Reading the interface of a minibinder against a DUF669 protein

The starting design was a 92-residue helical minibinder that lay against a DUF669 domain-containing protein, using mainly its third, fourth and fifth helices.

Target sequence, possibly a single domain of the protein: MATVSLKEITESSGRPYLPNGTYTLRIVEAERKVSSKGNDMVAVVAEVVEPTEVNGPNGFVEVGGVQVRDYPLIPSRSLKEYHKIFDLPEEFELEDYDEIADGIKGKAFKAVLYTKSEARMDEITGDPMIDPISNQPLATYRYNVERRLEAAPDHDLG

Starting binder: SSEIAREVLKDDELLYELFDLYISGELTSEKVSGISDSIIQEKKDKAMEIFDDNGITYENEDLSEEEKDIRFGFLSQLDYLLFEDEYDAELQ

Modelled complex:
């Protein structure tokens, strides 16, 4: 049985591994957009406020300020979660959503995050990339917002 | 570990088929190319509702980590199918 851990590789990619769990996030950008596939959505960028560190195999890893992105379609259950936690209108015209999205910038909320780690692959060869200094696999991480649980107080987040 | 998810999803034929593809590692853009994005989003929303209604959630302490990971892996793969370019751009 062999297990490869990519948790310690995050510094070479600039993005740390976020253990699955509950985090407090603050929305730093929210914008109504059309996805590359042509669907109306909100592009949300949030940053981790709490915890600021997580326990890794080699000690604590700093995670405060890590950005997490979310792409709720208009409409979707994911978007409904944002509307519920921030008490946004249950009915709206799509043309009004630019104002609604702008209104959630700066708001904080608790979320469940799921992180998928993958070996970083060379785009040409298809081979796993290895950091030539550490001789460890390079990783890529995708952070998913699985749940938007409740609003959090902005003051407590600084 | 996938059995509790199969049991709750079995009444929706397409959702069950998407779940089978996920478990086999075959839930890819190629395999679902004949299904519109609106249908994929509908099924993701329905799966979220079904899992929530049946306690298949991160906060349920009676579930193993493997059981929770199946829910989140499946939902995240459906999300990736909708936003492949957006997610890939994040990774540079």
């Amino acid at each position: 049985m062999a297990t490869v851990s990519l948790k310690e590789i995050t510094e070479s990619s600039g993005r740390p591994y976020l253990p699955n769990g509950t985090y407090t996030l603050r929305i730093v950008e929210a914008e109504r957009k059309v996805s590359s596939k042509g669907n109306d959505m909100v592009a949300v960028v949030a940053e981790v406020v709490e915890p600021t560190e997580v326990n890794g195999p080699n000690g604590f890893v700093e995670v405060g300020g890590v950005q997490v992105r979310d792409y709720p379609l208009i409409p979707s259950r994911s978007l409904k979660e944002y509307h519920k936690i921030f008490d946004l209108p249950e009915e709206f015209e799509l043309e009004d959503y630019d104002e609604i999205a702008d209104g959630i910038k700066g708001k904080a909320f608790k979320a469940v995050l799921y992180t998928k780690s993958e070996a970083r692959m060379d785009e040409i060869t298809g081979d796993p990339m290895i950091d030539p200094i550490s001789n460890q696999p390079l990783a890529t991480y995708r952070y998913n917002v699985e749940r938007r649980l409740e609003a959090a107080p902005d003051h407590d987040l600084g | 570990s996938s059995e509790i998810a199969r049991e709750v999803l079995k009444d929706d034929e397409l959702l069950y088929e998407l779940f089978d593809l996920y478990i086999s590692g075959e839930l890819t853009s190629e395999k679902v190319s004949g299904i519109s994005d609106s249908i994929i989003q509908e099924k993701k929303d329905k799966a979220m509702e079904i899992f929530d209604d049946n306690g298949i959630t991160y906060e349920n302490e009676d579930l193993s980590e493997e059981e929770k990971d199946i829910r989140f892996g499946f939902l995240s793969q459906l999300d990736y199918l909708l936003f492949e370019d957006e997610y890939d751009a994040e990774l540079q």

The binder's third helix ran past the target's Leu73, Ser76 and Arg77. Its fourth lay across strands carrying the target's Val112, Tyr114 and Arg142, and its fifth reached the target's Ser36, Tyr71 and Arg15. All structures here were computed, and every change in binding is a prediction rather than a measurement. Each mutant was compared with the reference, the best design up to that point.

The first mutant put glutamine in place of the binder's Glu90, in the fifth helix, and ranked worse. Glutamate had formed a salt bridge with the target's Arg15. The neutral amide kept a hydrogen bond to the target's Tyr71 but met Arg15 through a backbone hydrogen bond, and the binder's Tyr87 lost its bond to the target's Asn144. Either change may have contributed.

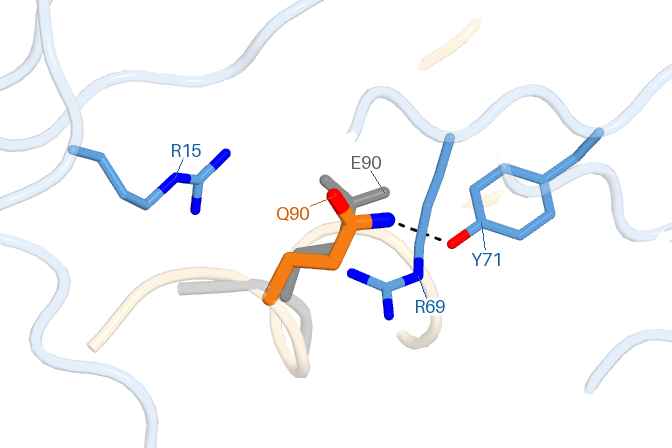
Glutamine in place of Glu90, with the old side chain gray, the new one orange and the target's Arg15, Arg69 and Tyr71 blue. Dashes in these pictures mark polar contacts in a single prediction; the text goes by what most predictions agree on, which may be fewer bonds.

With asparagine in place of Asp52, in the binder's third helix, the modelled interaction got weaker. Aspartate had paired with the target's Arg77 and Arg147, whereas asparagine only grazed Arg147. The side chains are nearly the same shape, so the missing negative charge was the likely cause.

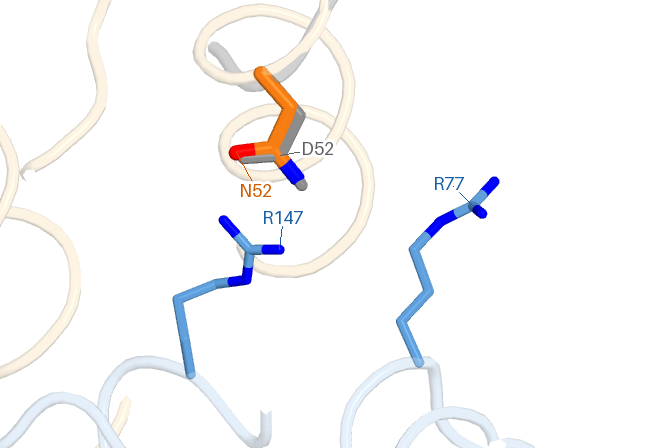
Asparagine in place of Asp52, with the target's Arg77 and Arg147.

Glutamate in place of Asp85, in the binder's fifth helix, left predicted binding essentially unchanged. The longer acid still rested against the target's Ser36 but no longer hydrogen-bonded to it, and the binder's Glu86 lost touch with the target's Ser35. Neither contact seemed essential.

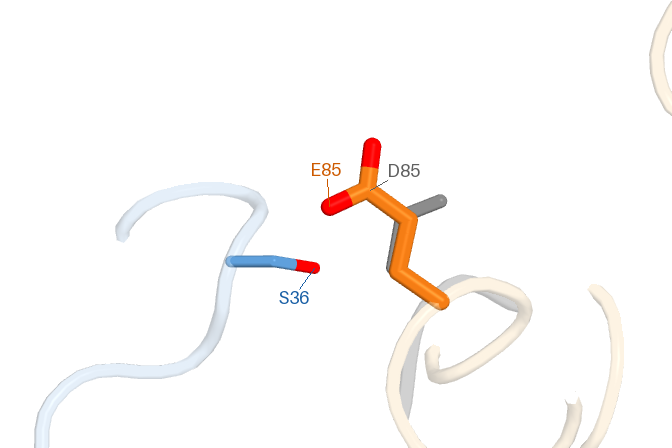
Glutamate in place of Asp85, beside the target's Ser36.

Methionine in place of Tyr80, in the binder's fourth helix, gave a predicted loss. Both residues lay against the target's Arg142, but a flexible chain lacks the flat aromatic face that suits an arginine, which may have mattered. Elsewhere, the binder's Asp37 lost its hydrogen bond to the target's Asn39, and its Phe83 left the target's Ser35.

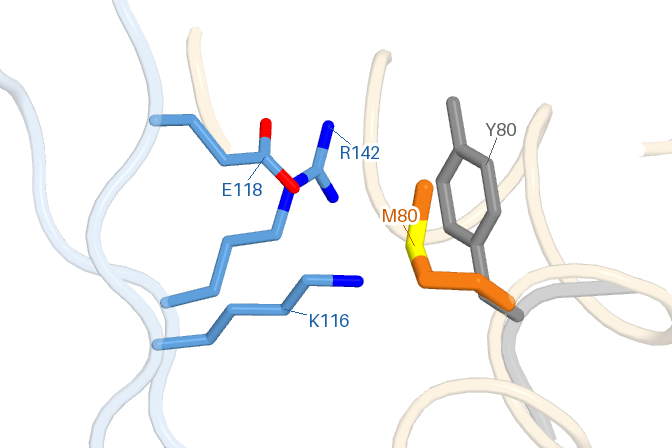
Methionine in place of Tyr80, with the target's Lys116, Glu118 and Arg142.

A mutant with aspartate in place of Glu59, in a binder loop, ranked level with the reference. Glutamate had made a salt bridge with the target's Arg147, while the shorter aspartate found no lasting partner. This ion pair apparently contributed little, as is common for charges in flexible loops.

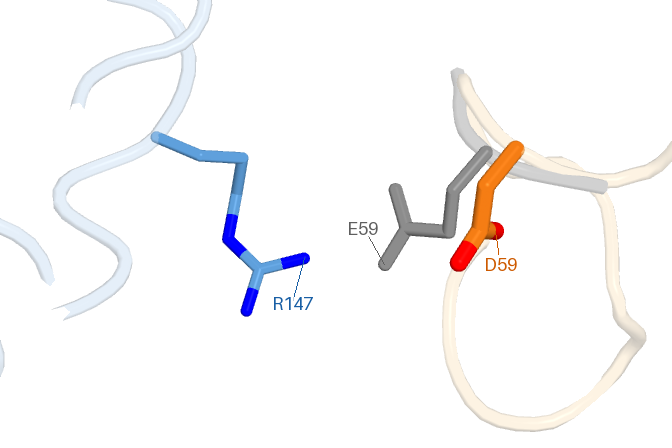
Aspartate in place of Glu59, near the target's Arg147.

Next door, glutamine in place of the binder's Tyr58 made no real difference to the modelled interaction. Glutamine covered the target's Gly21 and Val112 as tyrosine had, and the binder's Thr57 came into contact with the target's Arg147. The spot did not appear to need a ring.

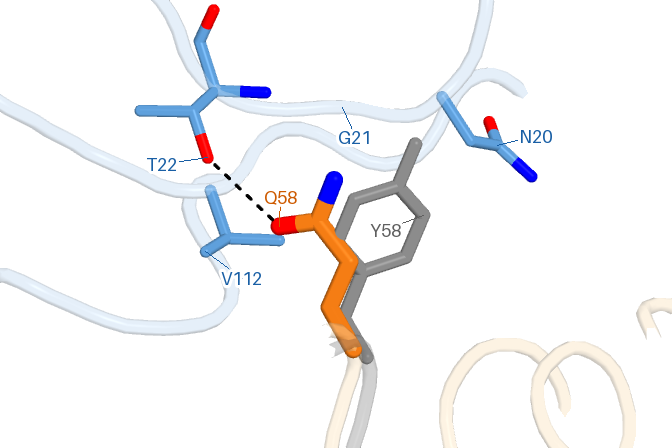
Glutamine in place of Tyr58, with the target's Asn20, Gly21, Thr22 and Val112.

Alanine in place of Ser76, in the binder's fourth helix, brought a predicted gain, and this mutant became the reference. Both residues sat against the target's Tyr114 and Asn144, so the contacts alone did not explain it. Serine had made no hydrogen bond to the target, and alanine may have helped by removing a poorly satisfied hydroxyl or by stabilizing the helix.

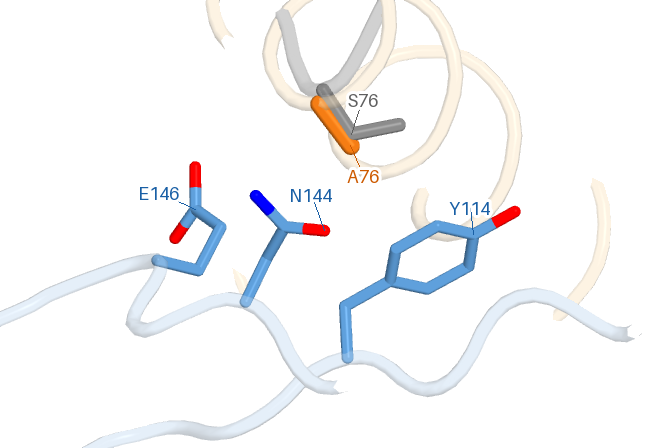
Alanine in place of Ser76, with the target's Tyr114, Asn144 and Glu146.

With asparagine in place of Phe83, in the loop between the binder's fourth and fifth helices, the modelled interaction got stronger. Phenylalanine had touched the target's Ser35, Met41, Tyr71 and Leu73. Asparagine stayed only with Tyr71, but hydrogen-bonded to its backbone. The binder's Lys44 also gained a hydrogen bond to the target's Ser78, while its Asp37 and Glu86 settled against the target's Asn39 and Met41, respectively. A smaller, polar residue may have let the surfaces fit together better. The mutant, which also carried Ala76, became the reference for what followed.

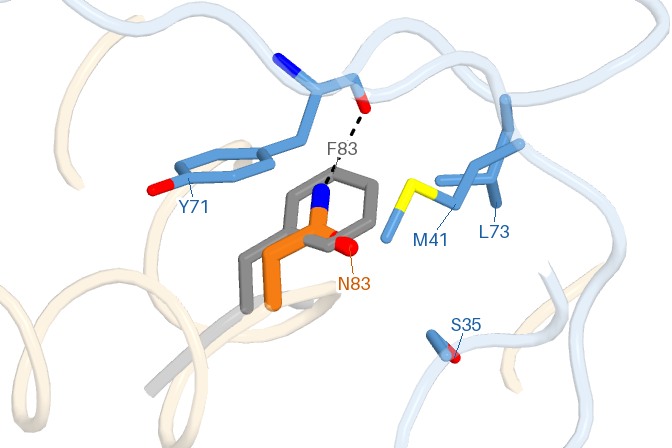
Asparagine in place of Phe83, with the target's Ser35, Met41, Tyr71 and Leu73.

Tryptophan in place of the binder's Tyr80 produced neither a predicted gain nor a loss. The larger ring spread from the target's Arg142 to Tyr114, Lys116, Tyr143 and Asn144, and hydrogen-bonded to the backbone of Tyr143. However, the binder's Tyr87 lost its hold on Arg142 and Asn144, and its Arg71 parted from the target's Glu146. The new contacts seemed to come at the expense of existing ones.

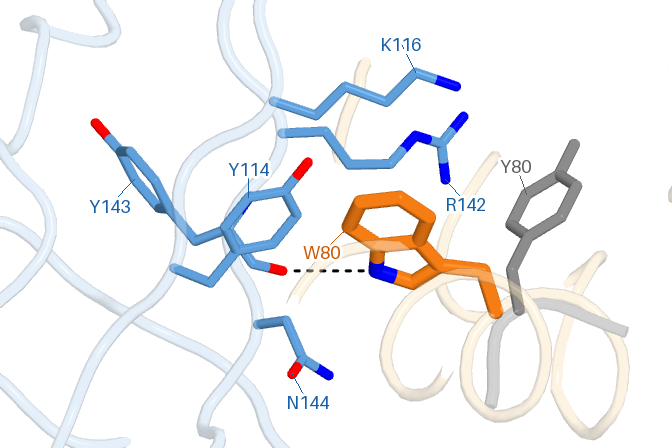
Tryptophan in place of Tyr80, with the target's Tyr114, Lys116, Arg142, Tyr143 and Asn144.

Arginine in place of Gln77, in the binder's fourth helix, ranked alongside the reference. Glutamine had only brushed the target's Lys116, an unpromising partner for another positive charge, and arginine made no persistent contact. The binder's Glu90 also stopped leaning on the target's Tyr71, at no evident cost.

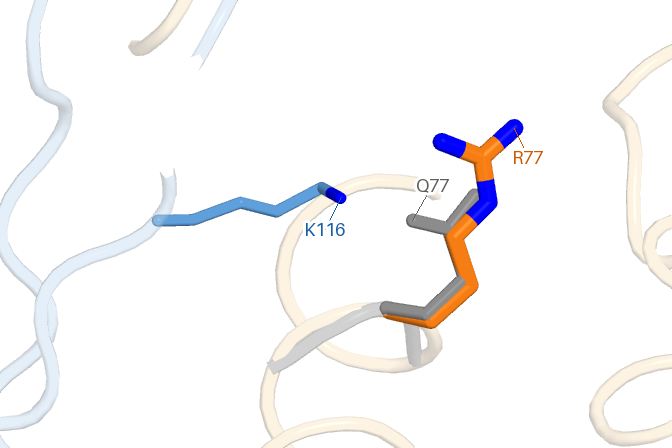
Arginine in place of the binder's Gln77, near the target's Lys116.

Predicted binding held steady with phenylalanine in place of Leu91, in the binder's fifth helix. Leucine lay against the target's Arg142 in this reference, and the ring reached Thr140 and Tyr141 as well. Covering more surface so near the binder's end apparently added little.

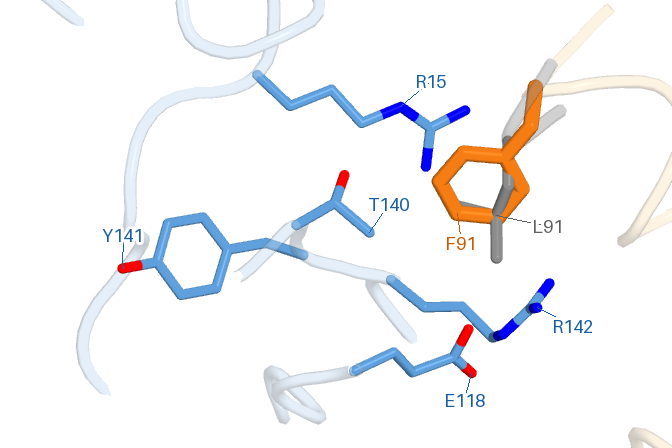
Phenylalanine in place of Leu91, with the target's Arg15, Glu118, Thr140, Tyr141 and Arg142.

A mutant with serine in place of Glu86, in the same binder helix, was expected to bind about as well as the reference. Glutamate had touched the target's Ser35, Met41 and Tyr71 and hydrogen-bonded to the backbone of Ser36. The short serine kept only Tyr71, and the binder's Phe72 slipped off the target's Val112. The contacts did not reveal why these losses were tolerated.

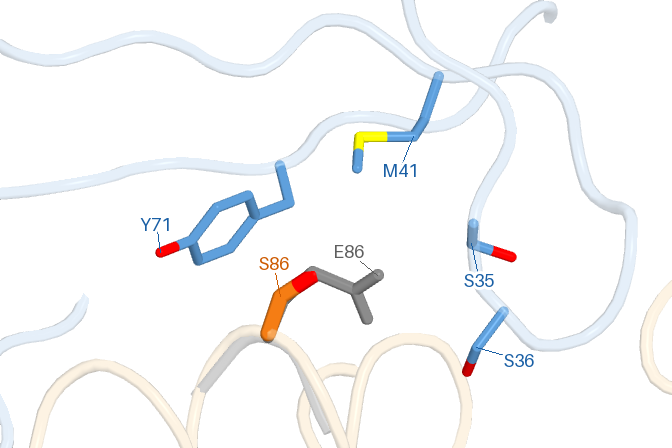
Serine in place of Glu86, with the target's Ser35, Ser36, Met41 and Tyr71.

Glutamine in place of Leu82, at the end of the binder's fourth helix, weakened the modelled interaction. Both side chains met the target's Leu73, but a polar amide is probably a poorer partner for it than another leucine. The binder's Glu90 also ceased to rest against the target's Tyr71.

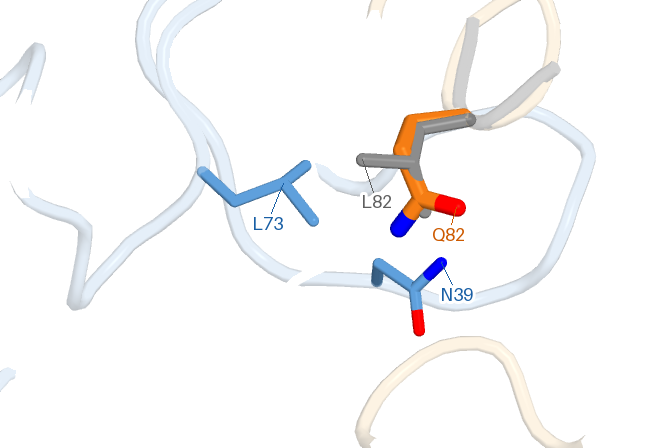
Glutamine in place of Leu82, with the target's Asn39 and Leu73.

Serine in place of the binder's Asp85 was neutral for predicted binding. Its hydroxyl preserved the hydrogen bond to the target's Ser36, and the binder's Glu86 gained a bond to the same residue. Together with the glutamate mutant, this suggested that neither charge nor exact length mattered much here.

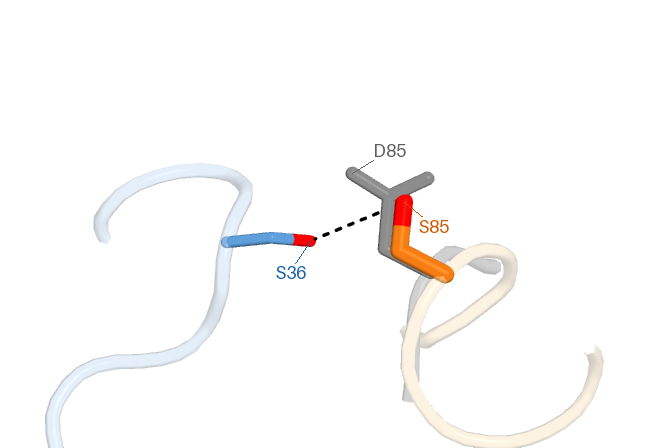
Serine in place of Asp85, beside the target's Ser36.

With tyrosine in place of the binder's Leu82, the design was expected to be a weaker binder. The ring still touched the target's Leu73, and the binder's Gln77 gained a hydrogen bond to the target's Lys116. But the binder's Asp37, Glu49 and Arg71 no longer nestled against the target's Asn39, Arg77 and Glu146, respectively. Since glutamine had also ranked worse, the site seemed to prefer a compact, nonpolar side chain.

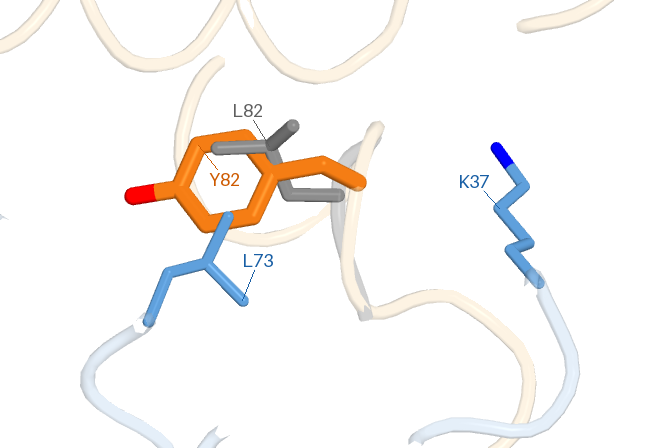
Tyrosine in place of Leu82, with the target's Lys37 and Leu73.

Glutamine in place of the binder's Glu90, now alongside Ala76 and Asn83, ranked on a par with the reference. The salt bridge with the target's Arg15 again gave way to a backbone hydrogen bond. The hydrogen bond to the target's Tyr71 went too, as did those from the binder's Asp79 and Tyr87 to the target's Asn144. These contacts did not explain why the earlier penalty was absent, though the value of the charge may depend on the surrounding design.

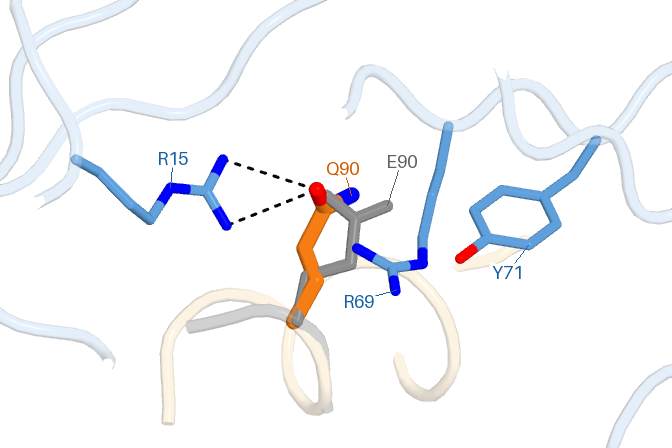
Glutamine in place of Glu90 in the Ala76 and Asn83 background, with the target's Arg15, Arg69 and Tyr71.

Arginine in place of Glu49, in the binder's third helix, caused no appreciable shift in the modelled interaction. Both residues lay against the target's Arg77, and the binder's Gln77 picked up a hydrogen bond to the target's Lys116. Glutamate had not formed a salt bridge here, which may be why reversing the charge was tolerated.

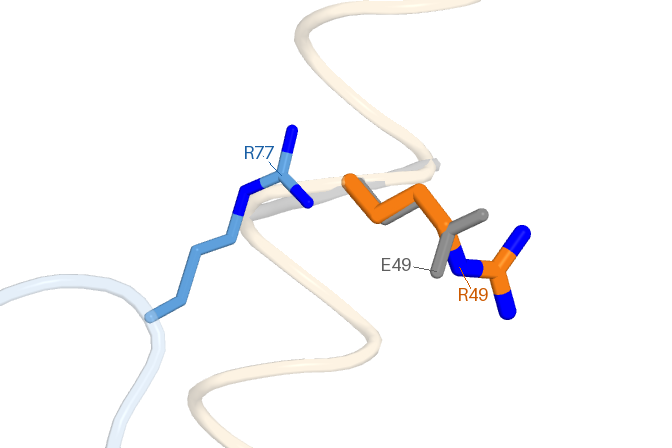
Arginine in place of Glu49, beside the target's Arg77.

The best design overall carried just two substitutions, alanine in place of Ser76 and asparagine in place of Phe83. It ranked far better than the starting design, and its interface was predicted with confidence.

Final binder: SSEIAREVLKDDELLYELFDLYISGELTSEKVSGISDSIIQEKKDKAMEIFDDNGITYENEDLSEEEKDIRFGFLAQLDYLLNEDEYDAELQ

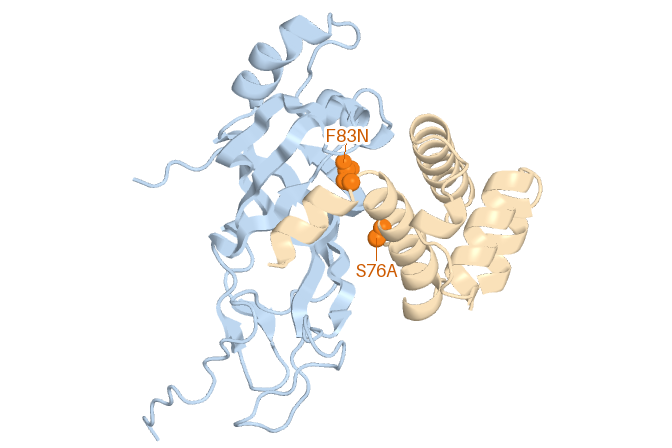
The final complex, with the target pale blue, the binder pale orange and the side chains that differ from the start as orange spheres.

For this target, the predictions favored a binder with an acid at position 52, between the target's Arg77 and Arg147, and an aromatic ring at 80, against its Arg142. They preferred leucine at 82, beside the target's Leu73, the small nonpolar alanine at 76, against its Tyr114, and asparagine at 83, within reach of the Tyr71 backbone. Glutamate was the safer choice at 90, facing the target's Arg15, although its advantage appeared only in the starting design. The binder's Asp37, Asp45, Phe72 and Tyr87 also formed part of the modelled interface but were never substituted, so their requirements remained untested.

Binder positions 49, 58, 59, 77, 85, 86 and 91 accepted the substitutions tried with no predicted benefit, and larger rings at 80 or 91 widened the contact without ranking better. The predictions argued against removing the charge at 52, giving up the ring at 80, placing a polar or bulky side chain at 82, and returning to serine at 76 or phenylalanine at 83.